The target was L-fuculose phosphate aldolase from Gammaproteobacteria.

Target sequence: MERTRLSREIIETCLEMTRLGLNQGTAGNVSTRFENGMLITPSGIPYERMTENMIVFIDGNGKHEEGKLPSSEWRFHMAAYQSRPDANAVVHNHAVHLHGSFHS

Starting minibinder sequence: SNYPIKIVINEYVLPKDTTKKEIEKLIKEIKEYFENKLKSLGIPSEVFVFAVDKKDHYTIYAILILREPRKN

All structures and effects on binding described here came from computer prediction, not from laboratory measurement.

Trial 1 changed the binder's valine 8 to phenylalanine and lysine 37 to phenylalanine. The pair was predicted to impair binding severely. Phe8, in the binder's first strand, still rested on target Val91, while helical position 37 lost its faint contact with target Leu20 and Leu22. The binder shifted, and its Asn10 lost hydrogen bonds to the target backbone. An aromatic ring may have crowded position 8, but neither substitution was tested alone. The starting design remained the reference.

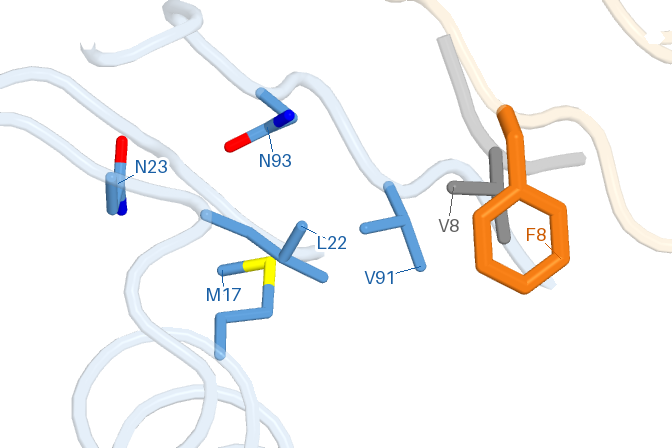
Valine 8 to phenylalanine near target Met17, Leu22 and Val91, with the old side chain gray, the new one orange and target residues blue. These views use one predicted model apiece and draw its polar contacts as dashes; the text follows the consensus of the predictions, so the two can differ.

Trial 2 changed leucine 66 to alanine in the binder's third strand, which was predicted to destabilize the complex. Leucine had only grazed target Met17 and Leu22, yet without it the binder moved and its Asn10 again lost hydrogen bonds. The larger side chain probably helped seat the binder, and it was retained.

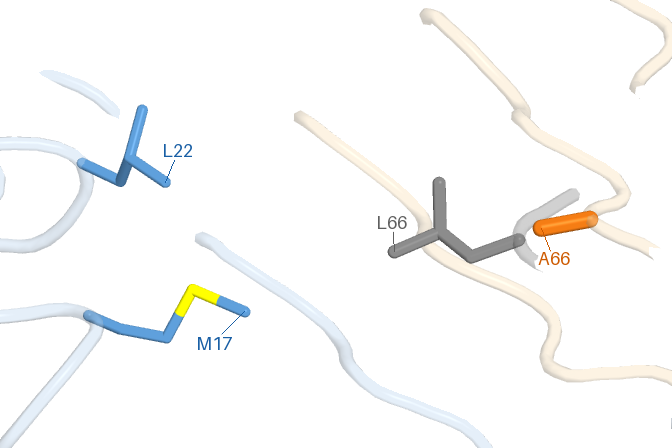
Leucine 66 to alanine, with target Met17 and Leu22.

Trial 3 combined lysine 6 to methionine with glutamate 68 to lysine and was predicted to improve binding. In the first strand, Lys6 had touched only target Ala89, whereas Met6 also reached Thr13 and Val91. A flexible, uncharged chain plausibly suited this largely nonpolar patch. Neither residue at third-strand position 68 made a steady contact in this comparison, though the charge reversal may have contributed. This design became the reference.

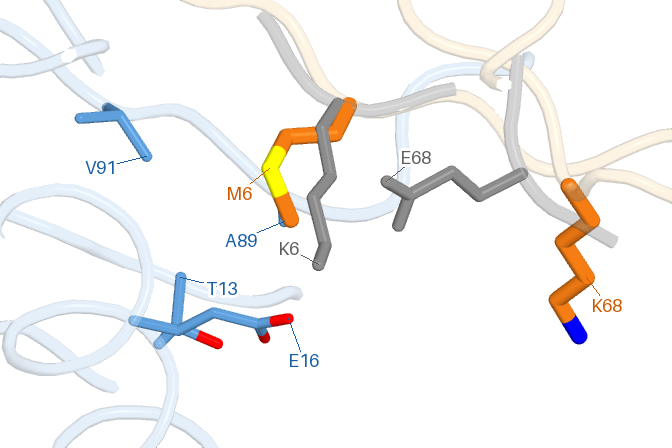
Lysine 6 to methionine and glutamate 68 to lysine, with target Thr13, Glu16, Ala89 and Val91.

In trial 4, valine 8 to isoleucine left predicted binding essentially unchanged. The extra carbon extended contact from target Val91 to Met17 and Leu22, but binder Met6 lost Val91 and binder Ile5 lost a backbone hydrogen bond to target Asp86. Gains and losses may have cancelled, and valine stayed.

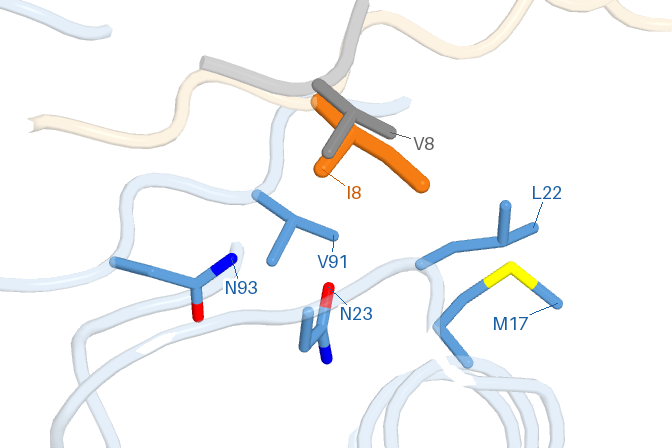
Valine 8 to isoleucine, with target Met17, Leu22 and Val91.

Trial 5 changed proline 4 to isoleucine, a substitution predicted to stabilize the complex. Both residues lay against target Asn88, but neighboring binder Ile5 gained a hydrogen bond to Asn88 while losing one to Asp86. Binder Arg67 also no longer sat near the like-charged target Arg84. Removing proline's ring may have let the start of the strand settle more comfortably. The reference now carried Ile4, Met6 and Lys68.

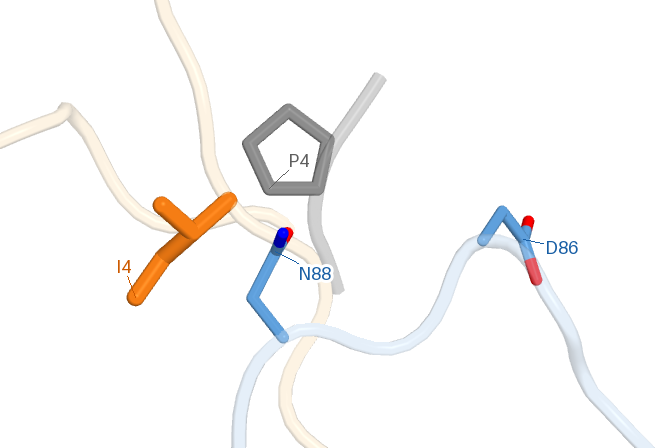
Proline 4 to isoleucine, with target Asp86 and Asn88.

Trial 6 tried valine 8 to isoleucine on this reference, with no appreciable effect on predicted binding. Valine here already touched target Met17 and Val91, and isoleucine added Leu22. However, binder Met6 traded Val91 for Met17, and binder Tyr33 lost its hold on target Gln24. The reference stood.

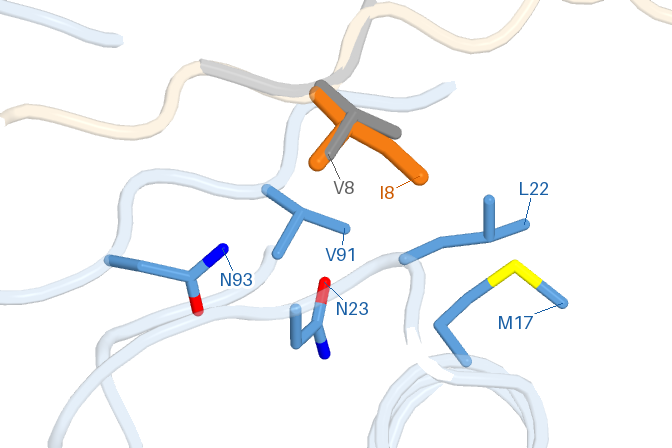
Valine 8 to isoleucine, with target Met17, Leu22, Asn23, Val91 and Asn93.

Trial 7 paired valine 8 to isoleucine with serine 40 to lysine. Predicted stability stayed about the same. Ile8 produced the same exchange of contacts, while helical position 40 engaged the target with neither side chain. Neither substitution was kept.

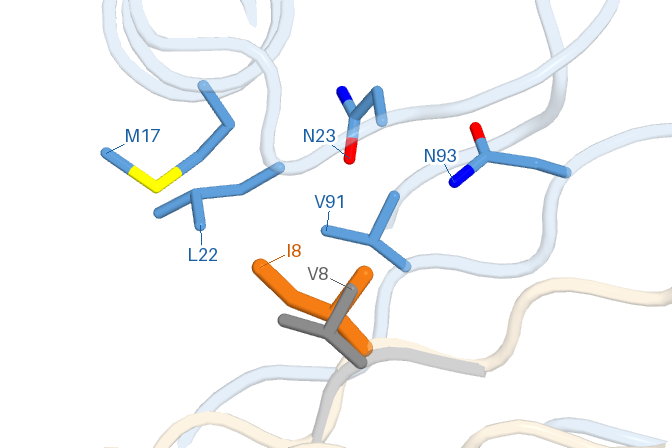
Valine 8 to isoleucine beside target Met17, Leu22 and Val91.

Glutamate 35 to lysine, in trial 8, was predicted to be neutral. This position on the binder's helix had no stable target contact before or after, which probably explained its tolerance of a reversed charge. The reference was unchanged.

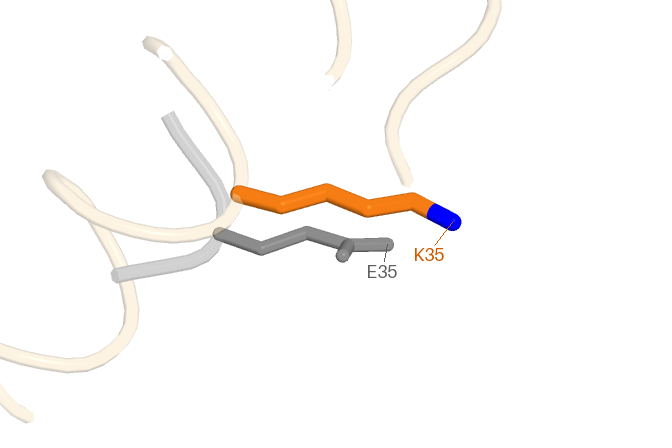
Glutamate 35 to lysine, with no target residue close enough to draw.

Trial 9 combined lysine 20 to proline with glutamate 35 to lysine, and predicted binding again held level. Both helical positions stayed clear of the target. Binder Asn10 gained packing against target Asn93 without evident benefit, and the pair was dropped.

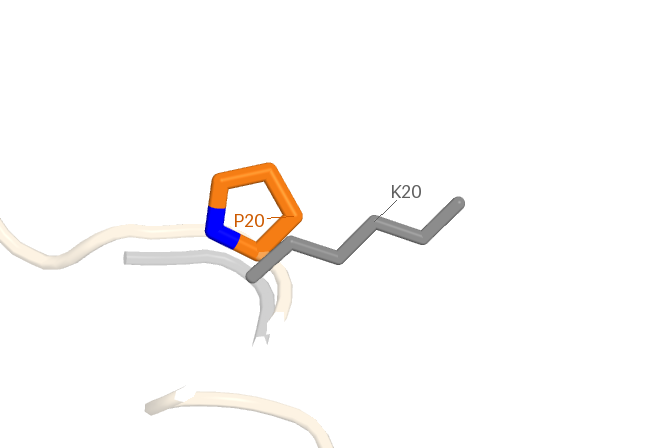
Lysine 20 to proline, with no target residue within drawing range.

Trial 10 changed methionine 6 to leucine and was predicted to destabilize the complex greatly. Leucine kept target Ala89 but lost Thr13 and Val91, and binder Ile4, Asn10 and Tyr12 each lost contact with a target partner. Hydrophobicity alone was apparently insufficient: the patch seemed to need a chain both nonpolar and long, which neither leucine nor lysine supplied. Methionine stayed.

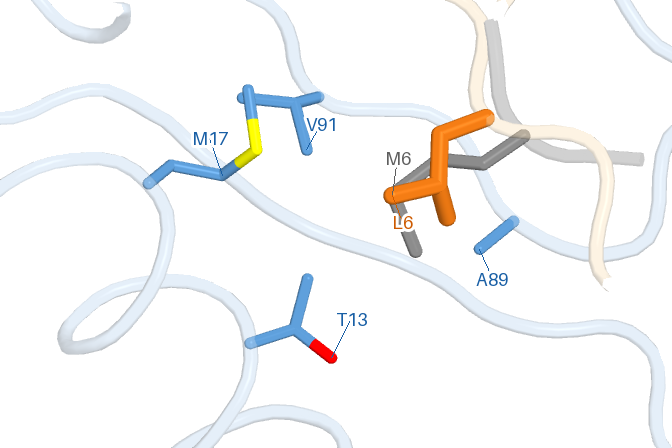
Methionine 6 to leucine, with target Thr13, Met17, Ala89 and Val91.

In trial 11, valine 8 to isoleucine with threonine 19 to serine made little difference to predicted binding. Ile8 touched target Met17 and Val91, as valine had, and binder Tyr33 again let go of target Gln24. Loop position 19 remained outside the interface. The reference was retained.

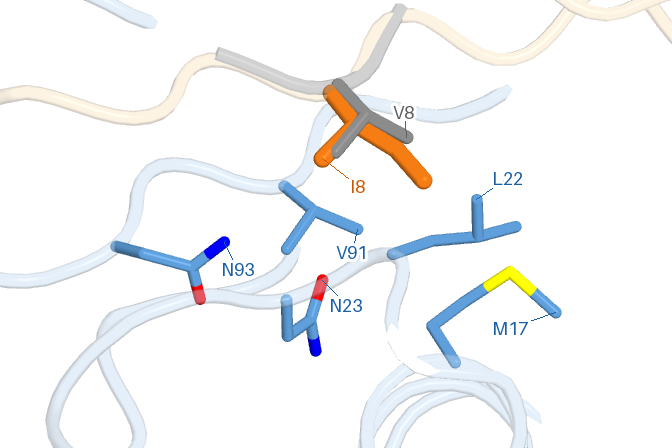
Valine 8 to isoleucine, shown with target Met17, Leu22 and Val91.

Trial 12 changed leucine 38 to phenylalanine and leucine 64 to arginine. Together they were predicted to impair binding. Helical Phe38 kept contact with target Leu22, while third-strand Arg64 only brushed Leu22 and Asn93. Binder Met6 lost target Thr13, and binder Tyr33 lost target Gln24. Added bulk or a charge beside nonpolar Leu22 could have been responsible, and both substitutions were discarded.

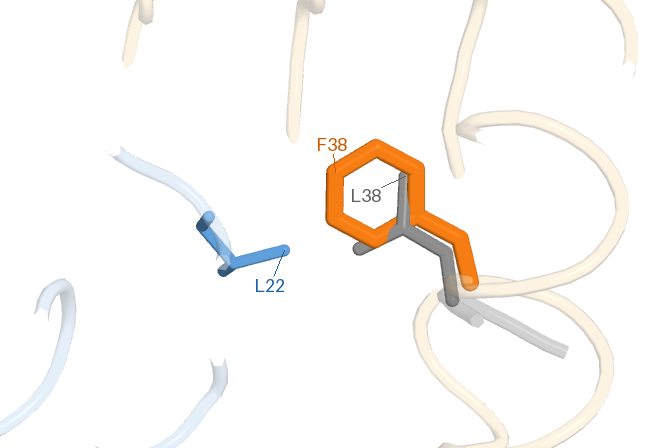
Leucine 38 to phenylalanine, with target Leu22.

Trial 13 introduced leucine 38 to glutamate and lysine 68 to leucine, which were predicted to destabilize the complex. Glu38 gave up the nonpolar contact with target Leu22, and Leu68 could not form the salt bridge that Lys68 made with target Glu16 in the reference. Either loss might have mattered, so the cost could not be assigned. The reference stood.

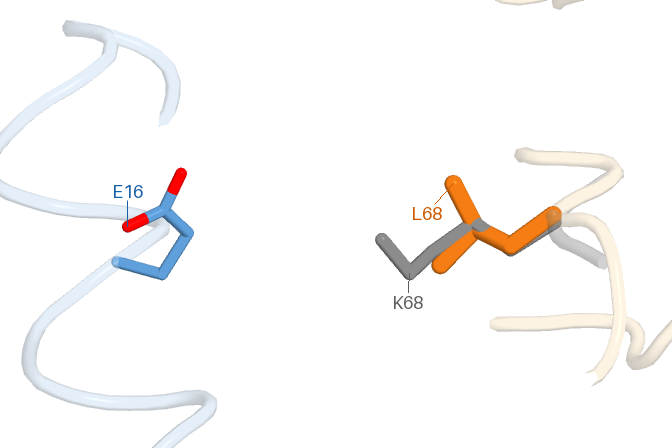
Lysine 68 to leucine, with target Glu16.

Trial 14 joined glutamate 11 to leucine with phenylalanine 34 to tyrosine, leaving predicted affinity much as before. In the first strand, Leu11 replaced a hydrogen bond to target His92 with packing and preserved the backbone pairing with target Val96, which may have mattered more. Helical Tyr34 still lay on target Leu22. Neither was adopted.

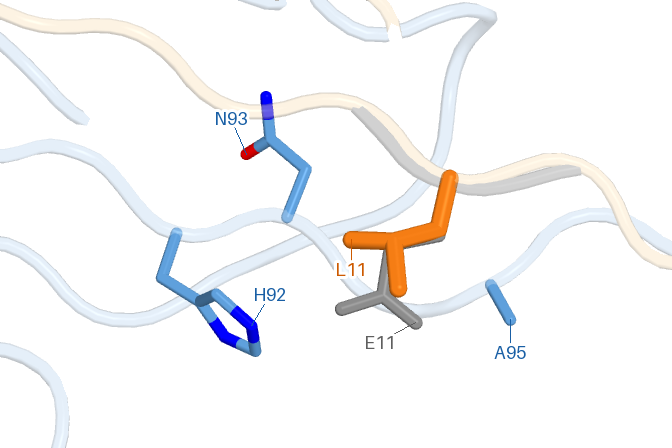
Glutamate 11 to leucine, with target His92, Asn93 and Ala95.

In trial 15, isoleucine 4 to tyrosine was predicted neither to improve nor to impair binding. The ring added target Ala89 to the Asn88 contact, while binder Leu14 lost target Leu98. This tolerance fitted the idea that the earlier gain came from removing proline. Isoleucine stayed.

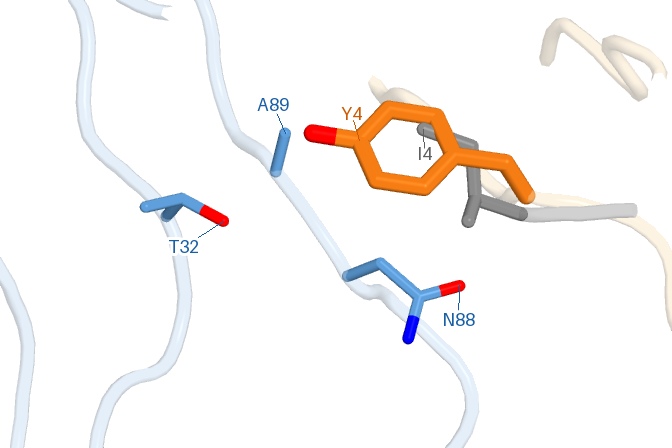
Isoleucine 4 to tyrosine, with target Thr32, Asn88 and Ala89.

Trial 16 changed proline 15 to glutamate, with no clear change in predicted stability. This binder loop position had merely skimmed target Leu98, so little seemed to be lost when glutamate made no steady contact. The reference was kept.

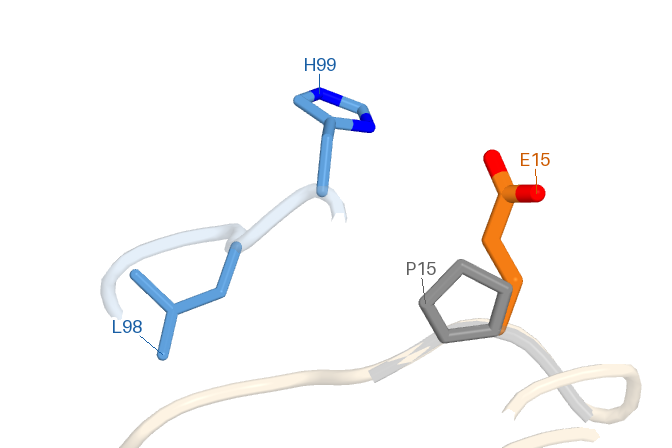
Proline 15 to glutamate, with target Leu98 and His99.

Phenylalanine 34 to serine, in trial 17, also left predicted binding about level. Serine gave up the packing on target Leu22, and binder Leu14 lost target Leu98. The contacts did not explain why these losses were tolerated. The substitution was not carried forward.

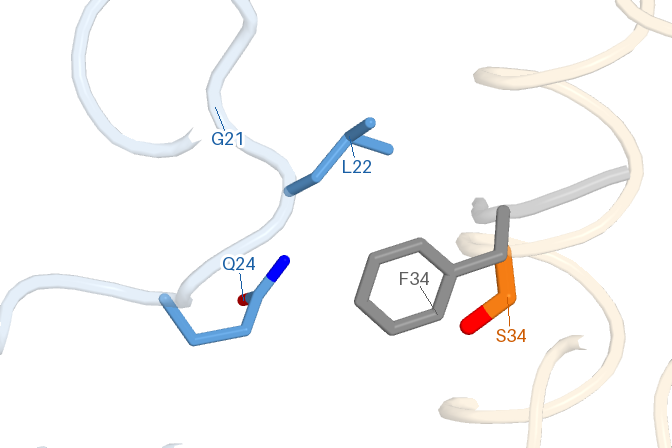
Phenylalanine 34 to serine, with target Gly21, Leu22 and Gln24.

Trial 18 changed valine 8 to methionine and valine 13 to tyrosine, and the model predicted impaired binding. Met8 added target Leu22 to Met17 and Val91, as the tolerated isoleucine had. Tyr13 still touched target His97 and paired with the backbone of Leu98, but lost backbone bonding to Val96. Weaker pairing of the first strand was a possible cause, though the substitutions were not separated. Both were dropped.

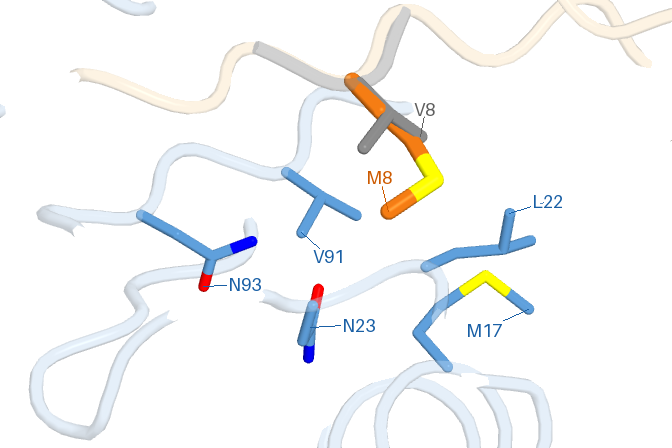
Valine 8 to methionine, with target Met17, Leu22 and Val91.

The best design was the reference from trial 5, carrying proline 4 to isoleucine, lysine 6 to methionine and glutamate 68 to lysine. It was predicted to bind far better than the start, with a confidently modelled interface.

Final sequence: SNYIIMIVINEYVLPKDTTKKEIEKLIKEIKEYFENKLKSLGIPSEVFVFAVDKKDHYTIYAILILRKPRKN

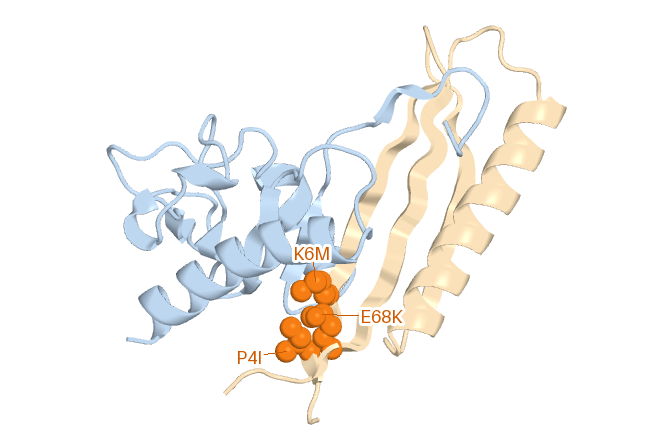
The final complex, with the target pale blue, the binder pale orange and side chains that differ from the start as orange spheres.

The predictions favored a binder whose first strand paired, through the backbones of Ile5, Ile7, Ile9, Glu11 and Val13, with the target stretch from Asn88 to Leu98. Along that strand they favored isoleucine or tyrosine over proline at position 4, methionine at 6 to span target Thr13, Ala89 and Val91, and compact valine or isoleucine at 8. Binder Asn10 hydrogen-bonded to target Leu22 and Asn93, while binder Tyr12 and Tyr33 covered target Gln24 and Phe102, though these positions were never varied.

Around the strand, the predictions favored keeping leucine at binder position 66, and less certainly at 38 and 64, near target Leu22, with Lys68 facing target Glu16. Positions 11, 15, 34 and 35 tolerated the changes tried. The clearest things to avoid were leucine at 6 and alanine at 66. Phenylalanine at 8 or 37, methionine at 8, tyrosine at 13, and added bulk or charge at 38 and 64 were also suspect, although each was tested only alongside another substitution.